A lone cysteine, set between a leucine and a proline in a loop leading into a helix, marked the site on the target, a bacterial UPF0033 domain-containing protein. The binder was an antibody Fv. All structures and outcomes described here were computed by a model rather than measured.

Target sequence: METLDLRGLLCPLTWARTKYALSRLKPGADLLVLVDHRPAVPDIRRNAEETGNEVVSSRETDPGVWEMVLRKG

Starting binder: VH: QVQLVQSGAEVKETGESLNISCKVSGNSFTDYFFSWVRQMPGNGLEWMGRINPLSSYANYRPSFQGHVTISADKSTSTAYLQWRSLKASDTAMYYCARHGYIKLDSGYYYDVLDIWGQGTMVTVSS VL: EIVMTQSPLTLPVTPGAPASISCRSSQSLLLDEGLTLLDWYLQKPGQSPQLLIYLVSNRFSGVPDRFSGSGSGTDFTLKISRVEAEDVGVYYCMQQYLGIDFGQGTRLEIK

Predicted complex (target, then binder):
């Protein structure tokens, strides 16, 4: 599972980097995304789903740090 | 109503340490990132770096990496800019600014520097 | 680091006349369709900077419609259709595609 660390980045860079990483994966592959920008979580969720990908999980693992697992569709 | 209130003007000598502050009143210190921006006398704006107070993660313009430290104290809703050893070239006005986010018509978010502190003038003599 | 170059650096304008400020970036600021990461700020005399325009052409809340922004890729323009006395100050373009860089500023003056 590939990891993408986006801590310190703001919108819309958080989604743009995620979109690029997803574009390089085969269907069914998972991507682990780390963000620490609160609005990035719903932004990535919405955009991932609108582009045919799945949000497998989303968890706040430390205060202000979210781990999102996305699956390439 | 959100306000960024900065600490008062400083007059220092080269080699001294300094800590200036940016206190955020109103809501949600931990919901936003905060930047520090330098303006040397008679010159334009220069981004120095920013911090997420919630995660404590800070990132810097490379030219400031190692010269300054950006930190935050969640309990006092205060961001800090710190020098261990001031240089004469540190003479400048320093602003803190909030990265607010705008929801676009497309549904995306976009971050902007929407609220600024009043500035802290730092004068460093040799 | 992206070099942001503004012109002119000083712009004297007769009240009521149009004004145009150019900003050029050393690389494209286009992130995705409809997302070009270029903003404009105004610093009025003795004041902190304030956001004027975001994403090339969108006016921030409270900004008069005489202000407009345009451009693409590496070339951007801020226009004021009729300059008023309250428009005096220094205008900065800013990129946030890679870190944050400001242009050197354009000082708008009434002559």
């Amino acid at each position: 599972m590939e990891t993408l660390d986006l801590r310190g980045l703001l919108c819309p860079l958080t989604w743009a980097r995620t979109k690029y990483a997803l574009s390089r994966l085969k269907p069914g592959a998972d991507l682990l995304v780390l963000v620490d920008h609160r609005p990035a979580v719903p932004d990535i969720r919405r955009n991932a789903e609108e582009t045919g990908n799945e949000v497998v999980s989303s968890r706040e693992t430390d205060p202000g740090v979210w781990e999102m697992v996305l699956r390439k569709g | 109503q959100v306000q960024l209130v900065q600490s008062g003007a400083e007059v220092k000598e080269t080699g001294e340490s300094l800590n200036i502050s940016c206190k955020v009143s109103g809501n949600s210190f931990t919901d936003y990132f905060f930047s520090w921006v330098r303006q040397m006398p008679g010159n334009g704006l220069e981004w120095m770096g920013r911090i997420n107070p919630l995660s404590s993660y800070a990132n810097y313009r490379p030219s400031f990496q190692g010269h300054v430290t950006i930190s935050a104290d969640k309990s006092t809703s205060t961001a800090y800019l710190q020098w261990r050893s001031l240089k004469a070239s540190d003479t400048a006005m320093y602003y803190c600014a909030r990265h607010g986010y705008i929801k676009l018509d497309s549904g995306y978010y976009y971050d902007v520097l929407d609220i600024w502190g009043q500035g802290t003038m730092v004068t460093v003599s040799s | 680091e992206i070099v942001m170059t503004q012109s002119p650096l000083t712009l004297p304008v007769t009240p009521g006349a149009p004004a145009s400020i150019s900003c050029r970036s050393s690389q494209s600021l286009l992130l995705d369709e409809g997302l070009t990461l270029l903003d404009w700020y105004l610093q009025k005399p003795g004041q902190s900077p304030q956001l004027l325009i975001y994403l090339v052409s969108n006016r921030f809340s409270g900004v008069p419609d005489r202000f407009s922004g345009s451009g693409s890729g590496t070339d951007f323009t801020l226009k004021i259709s009729r300059v008023e006395a309250e428009d005096v100050g220094v205008y900065y373009c800013m990129q946030q595609y890679l870190g944050i860089d400001f242009g050197q500023g354009t000082r708008l003056e009434i002559k």

Binder residues carry the prefix HC (heavy chain) or LC (light chain) and are numbered sequentially along each chain, not by an antibody scheme. Unprefixed residues belong to the target. Each mutant was built on and compared with the incumbent, the best design so far.

The first mutant changed T to I at LC position 36, a CDR-L1 residue with no steady hold on the target. For binding, the substitution was predicted to be beneficial, and the mutant became the incumbent. The isoleucine made no lasting contact either, but LC E33 replaced LC D32 as the salt-bridge partner of K19, and also lay against W15 and hydrogen-bonded to it. The effect was probably indirect, through the shape of the loop.

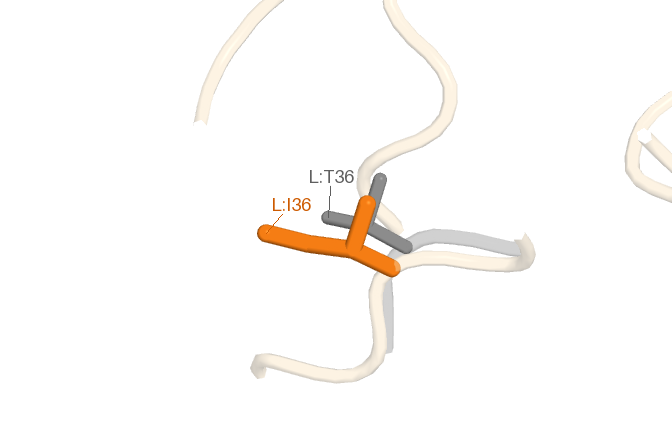
T to I at LC 36, with no target residue near enough to draw; close-ups show old side chains in gray, new ones in orange and target residues in blue. In every panel, a dashed line is a polar contact in that particular model; the discussion ignores those that don't recur across predictions.

The second mutant changed R to I at HC position 50, L to F at HC 54 and D to V at HC 111. The arginine had hydrogen-bonded to the G8 backbone, the leucine had rested on P63 and G64, and the aspartate had bonded to H37 and the C11 backbone. With these introduced, modelled binding weakened sharply. HC F54 kept the leucine's partners, but HC I50 and HC V111 touched only L10. Nonpolar side chains could not supply the lost hydrogen bonds, a likely cause of the decline.

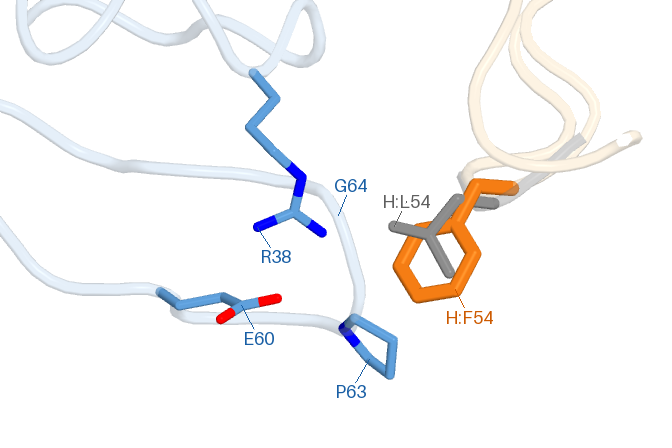
L to F at HC 54, with R38, E60, P63 and G64.

Next came L to Y at HC position 54, E to D at LC 33, L to N at LC 35 and Y to I at LC 97. HC L54 had met P63 and G64, LC E33 had held W15 and K19, LC L35 had covered P12, and LC Y97 had grazed L13. The mutant formed a much weaker predicted interaction than the incumbent. Contacts at HC 54 and LC 97 persisted, while LC D33 and LC N35 merely brushed P12. The looser grip of CDR-L1 may have mattered, though no single substitution could be blamed.

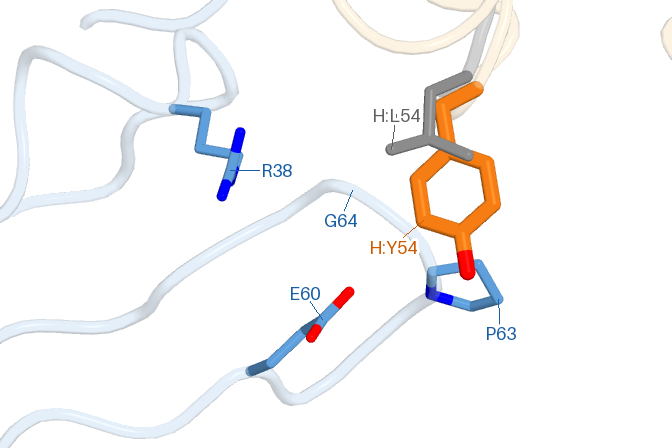
L to Y at HC 54, with R38, E60, P63 and G64.

The fourth mutant combined F to M at HC position 33, S to D at HC 106 and Y to I at LC 97. The phenylalanine had lain across G8, L10, D36 and H37, the serine had no stable partner, and the tyrosine had skimmed L13. These changes hurt predicted binding. The only contact lost was between HC 33 and G8, suggesting that a flat ring covered this surface better than a flexible methionine.

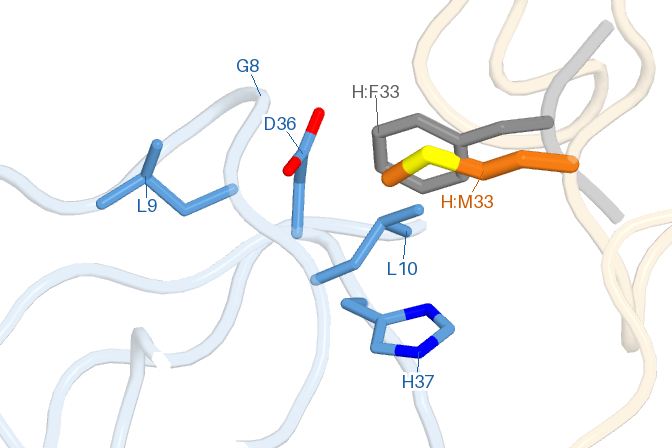
F to M at HC 33, with G8, L10, D36 and H37.

A single substitution followed, D to S at LC position 32, where the aspartate lightly touched K19. It was computed to be detrimental. The serine had no regular partner, and neighbouring LC E33 let go of both W15 and K19. The aspartate may have helped position the loop, or added useful negative charge near the lysine.

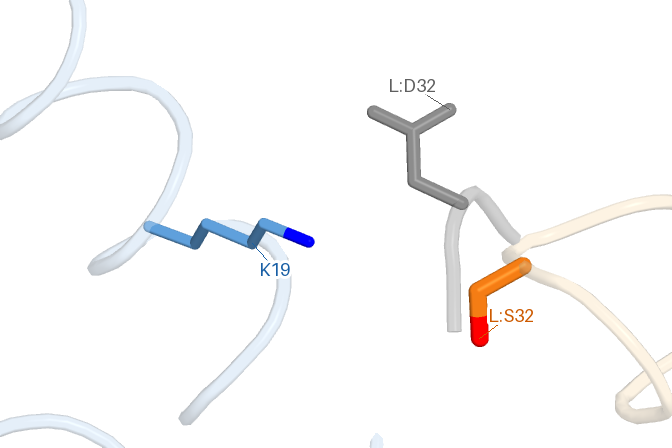
D to S at LC 32, with K19.

The sixth mutant changed N to L at HC position 52, and L to F at both LC 31 and LC 37. The asparagine had hydrogen-bonded to D36; both leucines had pressed against P12 and L13, with LC L31 also reaching A16. With these in place, predicted binding fell steeply. The complex could not be modelled with confidence, so lost hydrogen bonds and crowding by the rings remained only possible explanations.

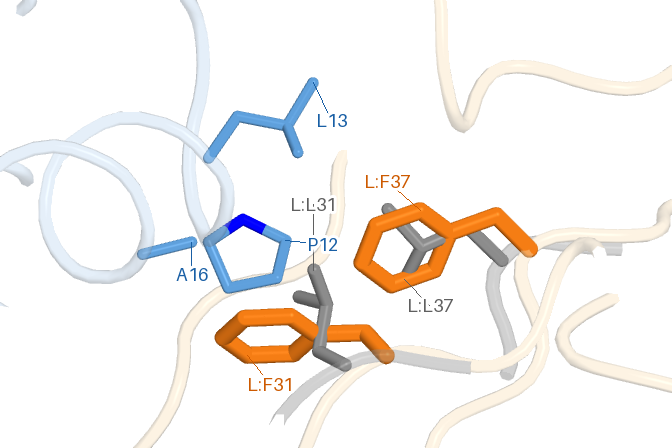
L to F at LC 31 and LC 37, with P12, L13 and A16.

The seventh changed Y to F at LC position 97, a CDR-L3 residue at the fringe of L13. Its computed interaction was weaker than the incumbent's. The phenylalanine grazed L13 and R17, and LC E33 lost its hydrogen bond to W15. The missing hydroxyl had formed no bond to the target, so the contacts did not readily explain the result.

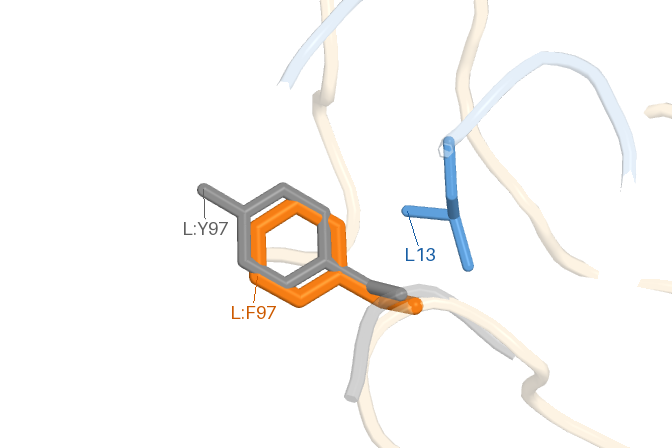
Y to F at LC 97, with L13.

The eighth carried F to Y at HC position 33, Y to L at HC 57 and L to M at LC 35. The old residues had contacted, respectively, the patch formed by G8, L10, D36 and H37, the R7 and G8 pair, and P12. The changes helped predicted binding, and all three were carried forward. HC Y33 added hydrogen bonds to D36 and the G8 backbone, while HC N52 kept only its bond to the D36 backbone. HC L57 met R7 and D36, and LC M35 stayed on P12. In CDR-H3, HC Y109 and HC D111 gained backbone hydrogen bonds with D43 and C11, respectively. A ring with a polar tip plausibly suited the mixed surface facing HC 33, although that substitution was never tested alone.

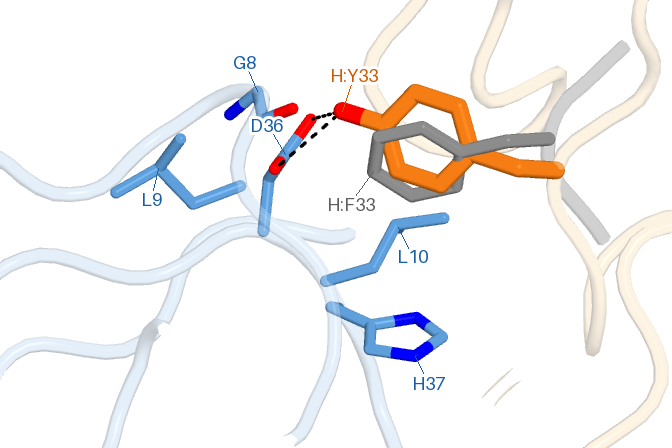
F to Y at HC 33, with G8, L10, D36 and H37.

The ninth mutant changed N to T at HC position 52, L to F at HC 54 and D to Q at HC 111. These residues had engaged the D36 backbone, the P63 and G64 turn, and L10, C11 and H37, in that order. The set was predicted to be strongly detrimental, and no reliable arrangement of the complex emerged. The replacements at HC 52 and HC 111 were still polar, hinting that shape and reach mattered as well as polarity.

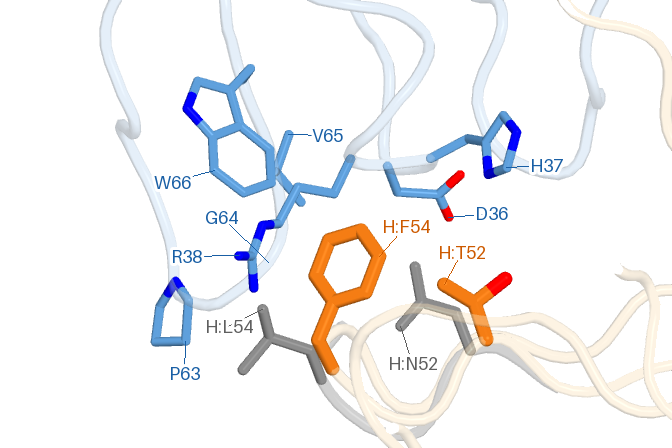
N to T at HC 52 and L to F at HC 54, with D36, H37, P63 and G64.

The tenth introduced L to Y at HC position 54, L to P at HC 57, Y to Q at HC 101 and Y to F at HC 108. The leucines had touched P63 and G64, and R7 and D36, respectively; HC Y101 had touched P39, and HC Y108 had touched W15. Once these were introduced, modelled binding weakened. HC Y54 and HC Q101 retained the old contacts and HC F108 added N47, but HC P57 fell away from the target. Proline may have been too short or too rigid there.

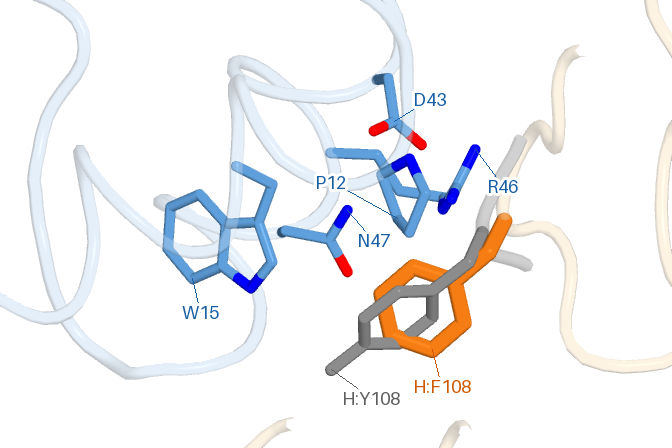
Y to F at HC 108, with W15, R46 and N47.

The eleventh changed L to W at HC position 57, Y to F at HC 108, Y to T at HC 110 and L to M at LC 37. These positions had met R7 and D36, W15, P12, and P12 and L13, respectively. The predicted interaction roughly matched that of the incumbent, which was retained. HC W57 covered R7 and G8, HC F108 added N47, and HC N59 bonded to the G8 backbone. However, HC T110 only skimmed C11 and P12, and LC M37 lost L13. Gains and losses may have cancelled.

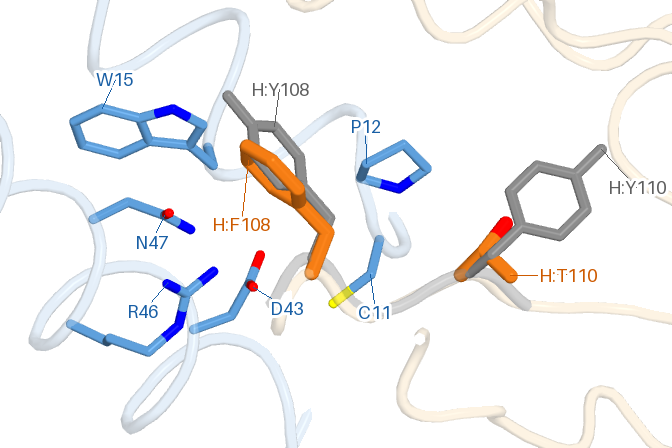
Y to F at HC 108 and Y to T at HC 110, with C11, P12, W15 and N47.

The twelfth combined R to G at HC position 50, L to P at HC 54, L to F at HC 57 and L to F at LC 37. The arginine had held G8 and L10, while the leucines had lain against P63 and G64, R7 and D36, and P12 and L13. The changes hurt computed binding badly. HC G50 lost both partners, HC P54 kept only G64, HC F57 kept only R7, and HC Y33 released D36. LC F37 preserved the leucine's contacts. Removing the arginine was a plausible cause, as in the second mutant, but again it was not isolated.

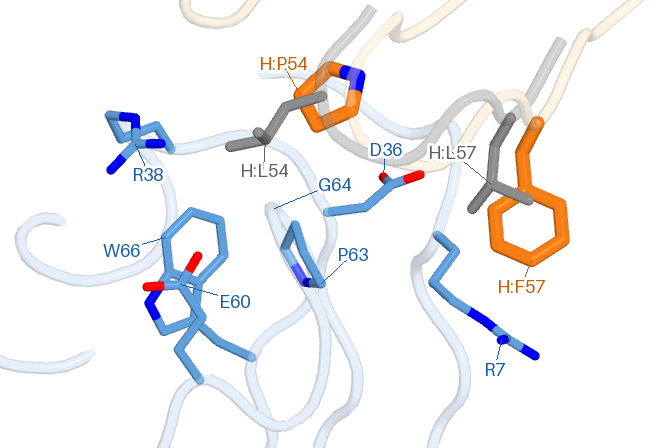
L to P at HC 54 and L to F at HC 57, with R7, D36, P63 and G64.

The thirteenth changed only S to K at HC position 55, where the serine had hydrogen-bonded to D36 and nestled against G64. This was predicted to be highly detrimental. The lysine formed a salt bridge with D36, but its positive charge came close to R7, and HC L57 lost both R7 and D36. Repulsion and bulk apparently outweighed the new ion pair.

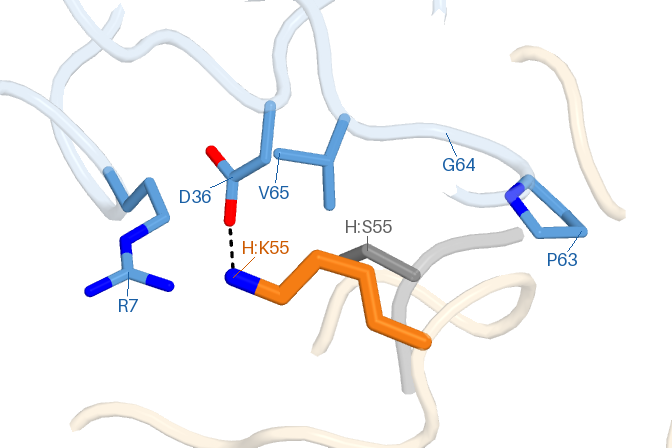
S to K at HC 55, with R7, D36, G64 and V65.

The fourteenth changed K to D at HC position 103, L to D at LC 31, E to D at LC 33 and L to K at LC 98. LC L31 had contacted P12, L13 and A16, and LC E33 had by now settled against A16 and K19; the other two had no stable partners. With these introduced, predicted binding improved, and the mutant became the incumbent. LC D31 kept only A16, but LC D33 touched W15 and A16 and formed a salt bridge with K19. LC D32 reached A16 and Y20, and HC Y108 hydrogen-bonded to E50. HC D103 and LC K98 stayed unengaged. A more acidic CDR-L1 may have suited the helix bearing K19. Since LC D33 had also appeared in the much poorer third mutant, any benefit from it probably depended on context.

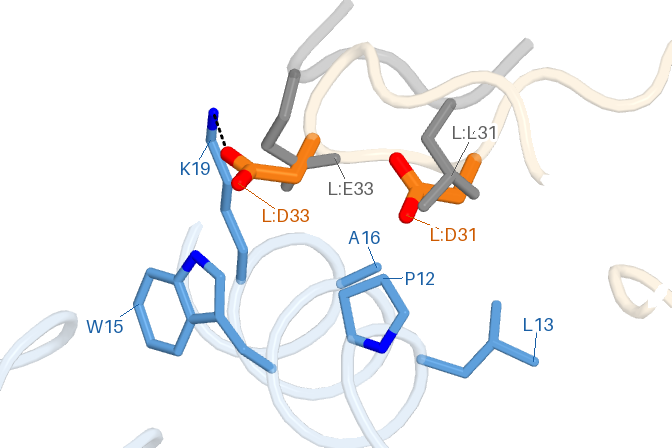
L to D at LC 31 and E to D at LC 33, with W15, A16 and K19.

The fifteenth carried S to G at HC position 106, D to N at HC 111, L to D at LC 37 and Q to H at LC 96. The serine's backbone had bonded to R46, the aspartate had held L10, C11 and H37, the leucine had covered P12 and L13, and the glutamine had brushed L13. The modelled interaction was far weaker than the incumbent's. HC N111 kept L10 and C11 but lost H37, LC D37 lost L13, HC G106 disengaged, and LC H96 still brushed L13. HC Y108 lost E50, and a new salt bridge between HC D103 and R46 did not compensate. Losing the H37 bond and placing a charge beside nonpolar P12 were both likely costs.

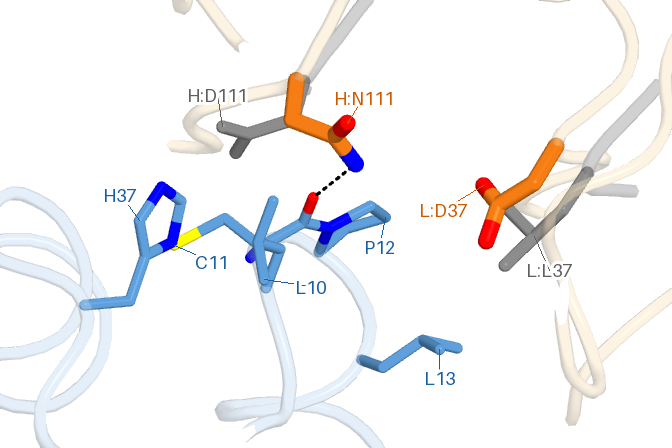
D to N at HC 111 and L to D at LC 37, with C11, P12, L13 and H37.

The best design was therefore the fourteenth mutant, which inherited the substitutions of the first and eighth. Its interface was modelled with confidence, and it was predicted to bind far better than the starting antibody.

Final binder: VH: QVQLVQSGAEVKETGESLNISCKVSGNSFTDYYFSWVRQMPGNGLEWMGRINPLSSLANYRPSFQGHVTISADKSTSTAYLQWRSLKASDTAMYYCARHGYIDLDSGYYYDVLDIWGQGTMVTVSS VL: EIVMTQSPLTLPVTPGAPASISCRSSQSLLDDDGMILLDWYLQKPGQSPQLLIYLVSNRFSGVPDRFSGSGSGTDFTLKISRVEAEDVGVYYCMQQYKGIDFGQGTRLEIK

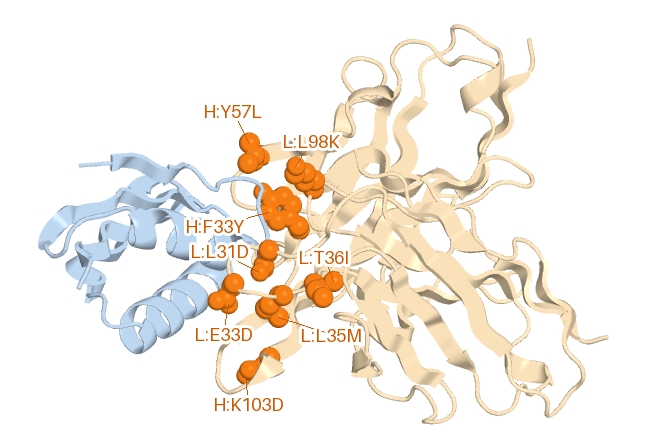
The final complex, with the target in pale blue, the binder in pale orange and side chains that differ from the start as orange spheres.

Taken together, the predictions favored precise hydrogen bonding around the cysteine loop and D36: aspartate at HC 111 for C11 and H37, arginine at HC 50 for the G8 backbone, and tyrosine at HC 33, asparagine at HC 52 and a small serine at HC 55 for D36. They favored nonpolar cover for P12 and L13, supplied by HC Y110, LC M35 and LC L37, with leucine at HC 54 against P63 and G64. Acidic residues at HC 31 and LC 33 paired with R38 and K19, while HC Y101, HC Y108 and HC Y109 lined the helix running from P39 to E50.

The predictions argued against lysine at HC 55, near R7, and against trading away LC D32 or LC Y97, despite their modest contacts. Every mutant that replaced HC R50, HC N52, HC L54 or HC D111 also fared worse, although always with other substitutions present. Finally, they favored isoleucine over threonine at LC 36, a position that appeared to matter without holding the target itself.